# Editing an antibody Fv against STARD5

The target is bovine StAR-related lipid transfer protein 5 (STARD5).

Target sequence: MDLATAAQVSEAVAEKMLQYRRDKSGWKICREGNGVSVSWRPSVEFPGNLYKGEGIVNGTPEQVWDCVKPLAGTLRAQWDENVNSFEIIESLTDTLLFSRTTTPSAVMKLISPRDFVDLILVRTYEDGTISSNAANVEHPSCPPNPAYVRGFNHPCGCFCEPLPGEPNKTSLVTFFQTDLSGYLPQSVVDSFFPRSMAGFYANLEKAVKKFFG

Starting heavy chain (HC) and light chain (LC), each numbered sequentially: VH: QVQLQESGPGLVRPSQTLSLTCTVSGYSISSGYSWSWVRQPPGRGLEWIGYIYYSGSTTYNPSLKSRVTMLRDTSKNQFSLRLSSVTAADTAVYYCARLEVTMRGTVYFDYWGQGSLVTVSS VL: DIQMTQSPSSLSASVGDRVTITCRASQDISSYLNWYQQKPGKAPKLLIYRASSLQSGVPSRFSGSGSGTDFTFTISSLQPEDIATYYCQQSYSTPYTFGQGTKVEIK

Predicted structure:
């Protein structure tokens, strides 16, 4: 996929992500605590849920971004329990790339390892917010691998936002709508994502202190 | 209902500039999609010329890019093709078409104009 | 540029026959391939997108399959109204390119 095609696909994804970030209605809280809130609504992309995580992280926006960015030099795989590996398959620009992410088994091996092939766009905004915007694509260098169940990310990513007057704190808003594929009980899927999202914020807080504190 | 209609001269002399306009109804060309030109020489296959993105950026077929300019007039909901230094090889039916781009990487031409034959002849 | 090669260039078949058209890409394009129908004097019409997905309003006798470099378009039971030229088109990378076309006629 060339730059022109990927730019259009990724801009469509980024505009959808902005729509989710701006829409304040229709969300149902499913987990709340320790300064983190996880909410959901039905996805329009697939028969599953769109999840939103919201939390304040103790760190500068730059420090938090270095821990979560889906780019070269990210710290993400060093601390995120749900990321076994993150591989850049092809970079079209510094902020537009193809990646393959692998996940470990989860829920007492009920969820076997998955891999995900995504097109990723990073945007910056006038207020200093940085967003990641990702969705599933096919890539000739990443055919299905029998060691993994191929998952499918519908538009997902995060908004890493400065807090006015608080340079050492960051608002991080995350969106996930992931088809794990395969034969999984819906109750297992529905409990997994909120728990994992809450765990992500707790682990991110520790990671920021570890790498920058 | 989205509709596209080509307009412009049907005869252009060699070395001059071919100019065509596509008038779009049922959708604002500044609100989404890419707006494309595709041509078909008589009895031959289809050749993509280029598109203009709804934000105004353009992408052209490298084989033609030195001679192609695409513009839009959002107040009239129109986009245009200019092809300079034409020869007989540029004789074709010219279609305007909407390029759908989905978040899953799917790209296709979903709405087409009726086509306008442009003959390059002295 | 990615070249798209269709086969055959033309065919004749009887009403009710199964018709198969192939398309080969000069490089791996995953499943990013579309099929169009063009009747004489008309603009092309999208039938199949992303190798195998049927566009809304298209009869189920049309189907597509394949990935990588080799793709197949099938009409399961040819009807008189299916007389047209059929084009494959890759949408993997610009410039977007079309096959040379396959003309389908009734015997």
């Amino acid at each position: 996929m060339d730059l022109a095609t990927a730019a259009q696909v990724s801009e469509a994804v980024a505009e959808k992500m902005l729509q989710y970030r701006r829409d304040k209605s229709g969300w149902k809280i499913c987990r709340e605590g320790n300064g983190v809130s996880v909410s959901w609504r039905p996805s329009v992309e697939f028969p599953g849920n769109l999840y939103k995580g919201e939390g304040i992280v103790n760190g500068t926006p730059e420090q938090v971004w270095d821990c979560v960015k889906p780019l070269a030099g990210t710290l993400r795989a060093q601390w995120d329990e749900n990321v076994n590996s993150f591989e850049i398959i092809e970079s079209l620009t510094d902020t537009l790339l193809f990646s393959r992410t692998t996940t470990p088994s989860a829920v007492m091996k009920l969820i076997s390892p998955r891999d995900f092939v995504d097109l990723i766009l990073v945007r910056t905004y006038e207020d200093g917010t940085i967003s990641s915007n990702a969705a599933n694509v096919e890539h000739p260098s990443c055919p299905p691998n029998p060691a993994y169940v191929r998952g499918f990310n519908h538009p997902c990513g995060c908004f890493c936002e400065p807090l006015p007057g608080e340079p050492n704190k960051t608002s991080l808003v995350t969106f996930f709508q992931t088809d794990l594929s395969g034969y999984l009980p819906q109750s297992v899927v529905d409990s997994f994502f909120p728990r994992s999202m809450a765990g992500f914020y707790a682990n991110l807080e520790k990671a920021v202190k570890k790498f920058f504190g | 209902q989205v509709q596209l209609q080509e307009s412009g001269p049907g005869l252009v002399r060699p070395s001059q500039t071919l100019s065509l306009t596509c008038t779009v109804s049922g959708y604002s060309i500044s609100s989404g999609y890419s707006w494309s030109w595709v041509r078909q020489p008589p009895g031959r296959g289809l050749e993509w010329i280029g598109y203009i993105y709804y934000s105004g950026s353009t992408t052209y077929n490298p084989s033609l890019k030195s001679r192609v300019t695409m513009l839009r007039d959002t107040s009239k909901n129109q986009f245009s093709l200019r092809l300079s230094s034409v020869t007989a090889a540029d004789t074709a039916v010219y279609y305007c078409a909407r390029l759908e781009v989905t978040m899953r990487g799917t790209v296709y031409f979903d709405y087409w104009g009726q086509g306008s034959l442009v003959t390059v002849s002295s | 540029d990615i070249q798209m090669t269709q086969s055959p260039s033309s065919l004749s078949a009887s009403v009710g026959d199964r018709v198969t058209i192939t398309c080969r890409a000069s490089q791996d394009i995953s499943s990013y391939l579309n099929w169009y129908q063009q009747k004489p004097g008309k603009a092309p019409k999208l039938l199949i997108y992303r190798a195998s997905s049927l566009q809304s309003g298209v009869p189920s006798r049309f189907s597509g399959s394949g990935s990588g470099t080799d793709f197949t378009f099938t009409i399961s039971s040819l009807q008189p109204e299916d007389i047209a030229t059929y084009y494959c088109q890759q949408s993997y990378s610009t410039p977007y390119t079309f096959g040379q076309g396959t003309k389908v006629e009734i015997k």

All structures and binding outcomes here are computed predictions, not laboratory measurements.

## HC S55R

Q: Would HC S55R give a better predicted binder than the starting design?

A: No, an equivalent one, so the edit is dropped. In CDR-H2, Ser55 has no steady contact, whereas Arg55 forms salt bridges with target Glu11 and Glu15. It also nears target Arg123, whose like charge may offset the gain.

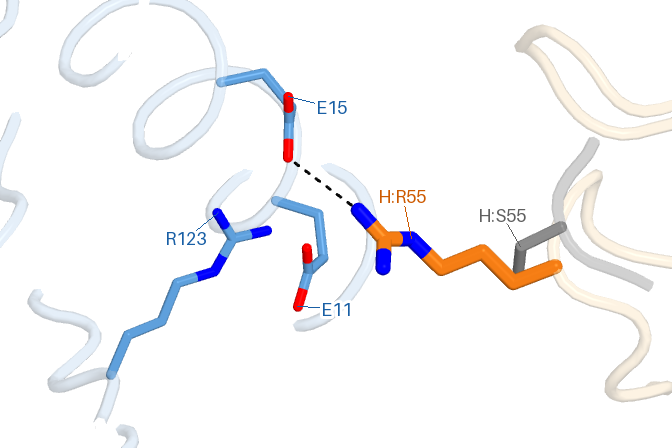
HC S55R with target Glu11, Glu15 and Arg123, showing the old side chain in gray, the new in orange and target residues in blue. Throughout, dashed lines are the polar contacts of just the one model drawn; only those that persist from model to model count as bonds in the text.

## HC S55R/M103L

Q: Is predicted binding worse after HC S55R/M103L?

A: No, it is better, and this mutant becomes the best design so far. Arg55 pairs with target Glu11. In CDR-H3, Leu103 rests against target Ala12, Val13, Lys16 and Pro155, as methionine does. Since S55R alone is neutral, leucine appears to help in this setting, though its unchanged contacts do not show why.

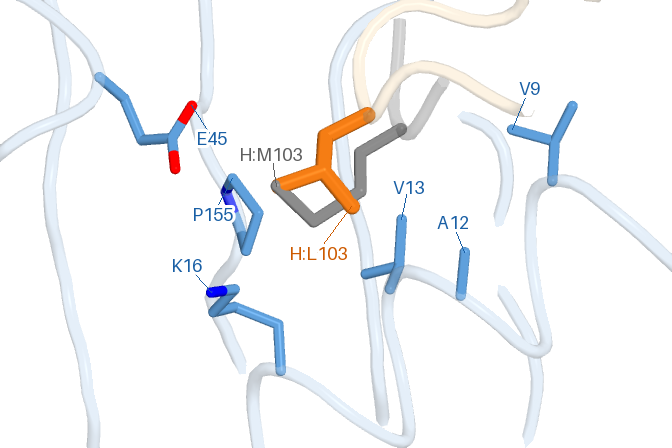
HC M103L with target Ala12, Val13, Lys16 and Pro155.

## HC R55S / LC Y96W

Q: HC R55S / LC Y96W: keep or toss?

A: Toss; predicted binding worsens greatly. Ser55 gives up the salt bridge to target Glu11. In CDR-L3, Trp96 retains the hydrogen bond to target Thr5 and adds packing, but HC Tyr51 loses its hydrogen bond to target Gln8. The larger ring may disturb its neighbours, although the two edits are not separated.

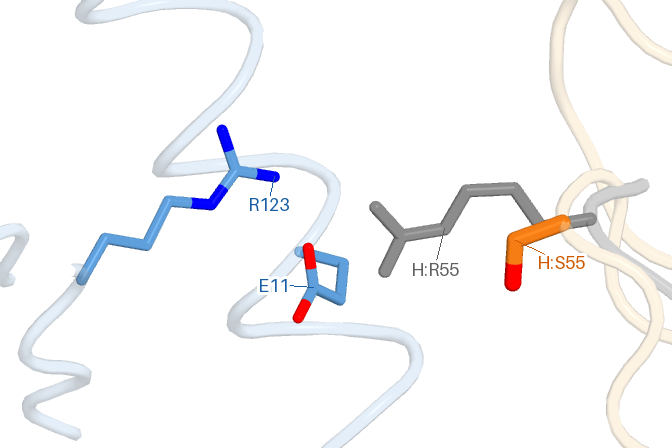
HC R55S with target Glu11 and Arg123.

## HC L99F/R104Y / LC Q55E

Q: Is the HC L99F/R104Y / LC Q55E mutant predicted to outperform the best design so far?

A: Yes, slightly, and all three edits carry forward. In CDR-H3, Arg104 only grazes the target. Tyr104 lies against target Ala135, Asn136, Phe152, His154 and Pro155 and hydrogen-bonds to His154. HC residue 99 still just brushes target Gln8, and LC residue 55 has no steady contact. The aromatic ring plausibly suits this ring-rich patch, but it is not tested alone.

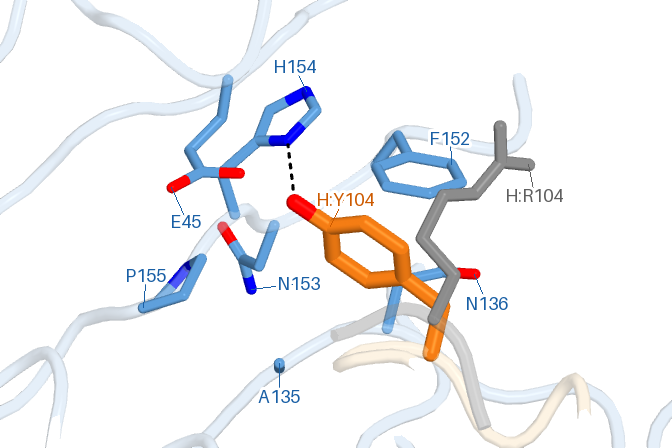
HC R104Y with target Ala135, Asn136, Phe152, His154 and Pro155.

## HC F99L/G105N

Q: Does HC F99L/G105N improve recognition of the target?

A: No, predicted recognition worsens, and the mutant is discarded. Residue 99 remains marginal. Where CDR-H3 Gly105 makes only glancing contact, Asn105 meets target Val9, Leu119 and Val137 and hydrogen-bonds to the backbone of Ala135 and Asn136. However, HC Tyr104 trades its packing against target Ala135, Asn136 and Pro155 for hydrogen bonds to Glu45. The added side chain may displace its neighbour from a better site.

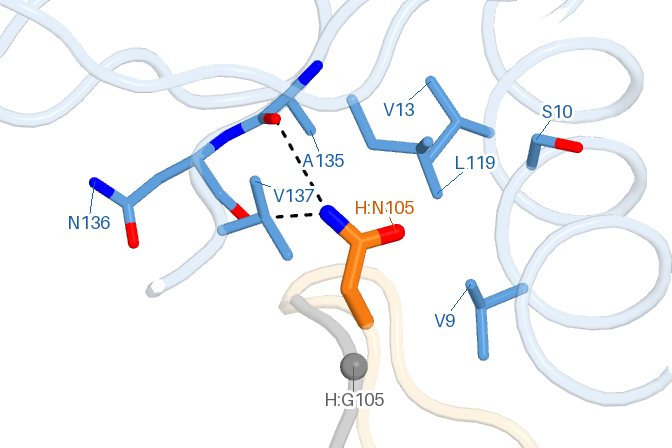
HC G105N with target Val9, Leu119, Ala135, Asn136 and Val137.

## HC S34Q / LC Y92I

Q: Does HC S34Q / LC Y92I favor or disfavor binding?

A: It is predicted to do neither, so neither edit stays. In CDR-H1, Gln34 preserves serine's hydrogen bond to target Gln8. In CDR-L3, Ile92 still touches target Pro140 but loses tyrosine's packing and hydrogen bond with Met1, suggesting that those contacts are dispensable here.

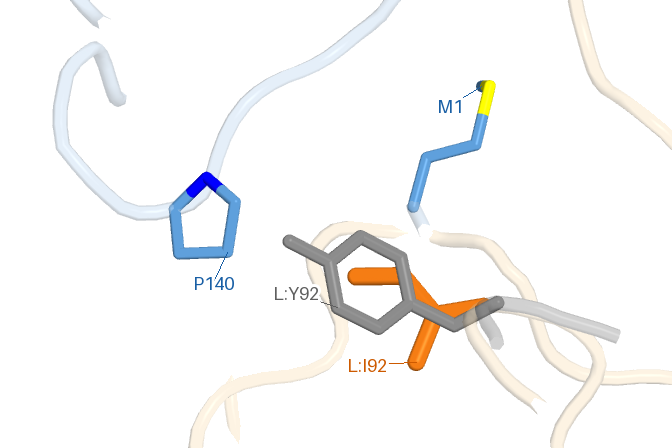
LC Y92I with target Met1 and Pro140.

## HC F99L/T102K

Q: Would HC F99L/T102K give a better binder than the best design so far?

A: Yes, a slightly better one is predicted, and both edits are kept. Residue 99 loses its faint contact with target Gln8, while CDR-H3 Lys102, like threonine, only skims target Val9. These contacts do not explain the gain.

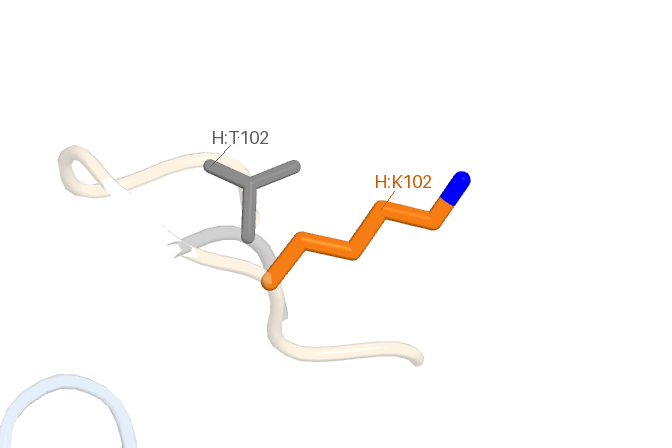
HC T102K, with no target residue close enough to draw.

## HC E100T/K102T / LC S30N

Q: Is binding worse after HC E100T/K102T / LC S30N?

A: No, predicted binding is about the same, and the mutant is set aside. HC residue 100 has no steady contact either way, and residue 102 still skims target Val9. In CDR-L1, Asn30 extends serine's contact with target Glu138 to His139 and Pro140. Contacts lost elsewhere with target Met1 and Asp2 may cancel that addition.

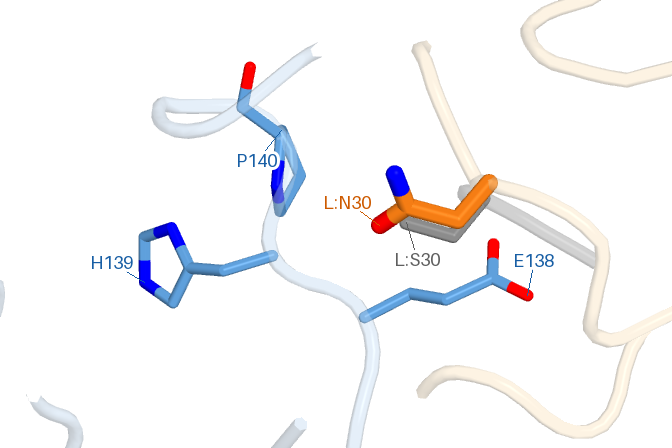
LC S30N with target Glu138, His139 and Pro140.

## HC E100T/K102D

Q: HC E100T/K102D: keep or toss?

A: Keep; predicted binding improves slightly. Thr100, like glutamate, makes no lasting contact, and Asp102 brushes target Ala12 as well as Val9. Such light contacts offer no clear cause.

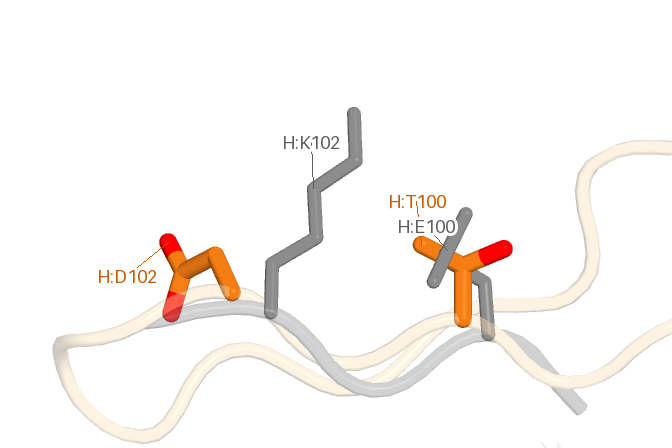
HC E100T/K102D, with no target residue near enough to show.

## HC S34H / LC S30R/S31N

Q: Does the HC S34H / LC S30R/S31N mutant outperform the best design so far?

A: No, it is predicted to bind far worse and is dropped. Beforehand, HC Ser34 hydrogen-bonds to target Gln8, while LC Ser30 touches target Glu138 and LC Ser31 hydrogen-bonds to it. The mutant cannot be placed reliably on the target, so its contacts are unknown and no single edit can be blamed.

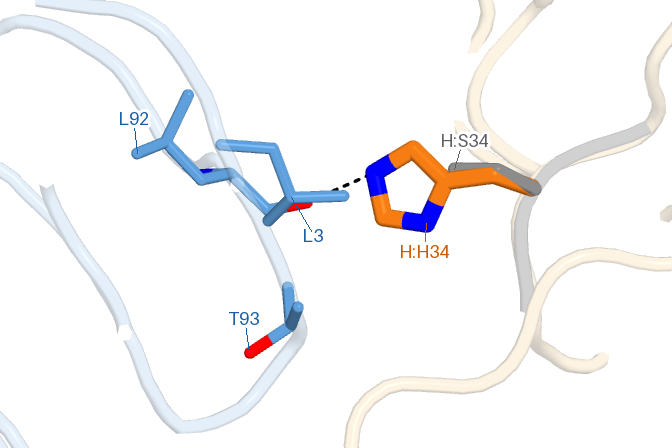
HC S34H with target Leu3, Leu92 and Thr93, the old binder overlaid on the new pose.

## HC D102T/L103M / LC S91T

Q: Does HC D102T/L103M / LC S91T improve recognition?

A: Yes, predicted recognition improves slightly, and all three edits stay. Thr102 grazes only target Val9, Met103 keeps leucine's partners, and CDR-L3 Thr91 loses serine's faint contact with target Thr5. Elsewhere, LC Ser93 lets go of target Asp2, while LC Arg50 gains a salt bridge to target Glu138 that may contribute to the improvement.

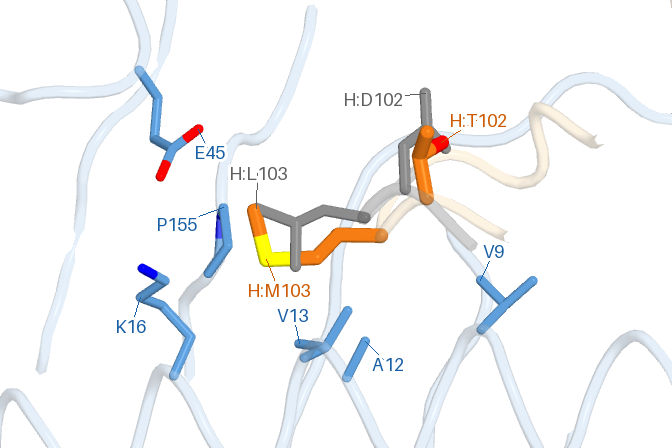
HC D102T/L103M with target Val9, Ala12, Val13, Lys16 and Pro155.

## LC S31R

Q: Does LC S31R favor or disfavor binding?

A: Neither, by prediction, so Ser31 remains. Arginine keeps the backbone hydrogen bond to target Glu138 and replaces the side-chain one with packing and a salt bridge. Meanwhile, LC Ser30 loses contact with Glu138 and HC Arg55 loses its bridge to target Glu15, perhaps evening the balance.

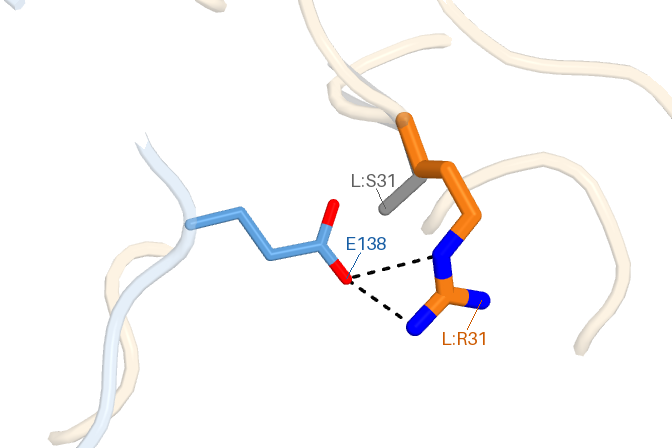
LC S31R with target Glu138.

## HC T100Q/M103F

Q: Would HC T100Q/M103F give a better binder?

A: No, an equivalent one is expected, and the edits are not adopted. Residue 100 still has no steady contact. Phe103 retains methionine's partners and also reaches target Glu45, suggesting that this site accepts several hydrophobic shapes.

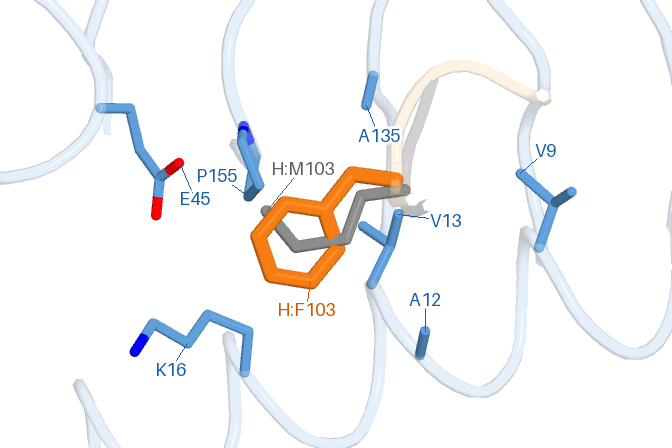
HC M103F with target Ala12, Val13, Lys16, Glu45 and Pro155.

## HC Y104I / LC Y32V

Q: Is binding worse after HC Y104I / LC Y32V?

A: Yes, predicted binding is far worse, and the mutant is rejected. HC Tyr104 covers the patch around target His154, while CDR-L1 Tyr32 touches target Met1 and Glu138 and hydrogen-bonds to the latter's backbone. No dependable binding arrangement emerges afterwards. Losing the rings and hydroxyls is a likely cause, but each edit's share is unknown.

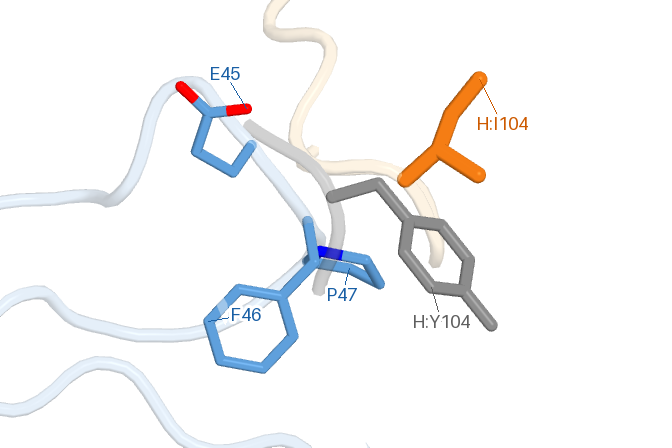
HC Y104I with target Glu45, Phe46 and Pro47, the old binder overlaid on the new pose.

## The final design and what STARD5 wants

The overall best design carries HC S55R/E100T/R104Y and LC Q55E/S91T and is predicted to bind far better than the start.

Final sequences: VH: QVQLQESGPGLVRPSQTLSLTCTVSGYSISSGYSWSWVRQPPGRGLEWIGYIYYRGSTTYNPSLKSRVTMLRDTSKNQFSLRLSSVTAADTAVYYCARLTVTMYGTVYFDYWGQGSLVTVSS VL: DIQMTQSPSSLSASVGDRVTITCRASQDISSYLNWYQQKPGKAPKLLIYRASSLESGVPSRFSGSGSGTDFTFTISSLQPEDIATYYCQQTYSTPYTFGQGTKVEIK

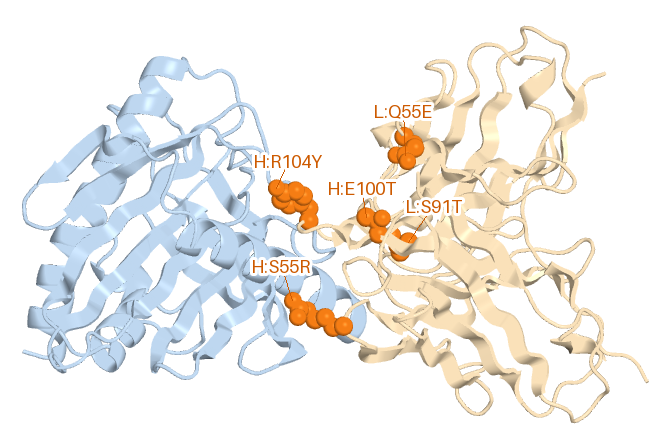
The final complex, with the target pale blue, the binder pale orange and side chains that differ from the start as orange spheres.

The predictions favor a binder that spans two target regions. At the target's N-terminus and first helix, polar side chains supply hydrogen bonds: LC Thr94 to Asp2, LC Tyr96 to Thr5, HC Ser34 and Tyr51 to Gln8, and HC Tyr53 to Glu11. HC Arg55 adds salt bridges, though it brings no gain alone. HC Val101 and a hydrophobic HC residue 103, whether methionine, leucine or phenylalanine, cover the helix's nonpolar surface.

In the second region, the favored designs place HC Tyr104 against target Phe152, His154 and Pro155, and surround target Glu138 with LC Ser31, Tyr32 and Arg50.

The predictions argue for keeping glycine at HC 105 and against replacing HC Tyr104 and LC Tyr32 together with aliphatic residues. HC R55S / LC Y96W and HC S34H / LC S30R/S31N are also combinations to avoid. Extra contacts alone do not ensure better predicted binding, especially when they cost existing ones.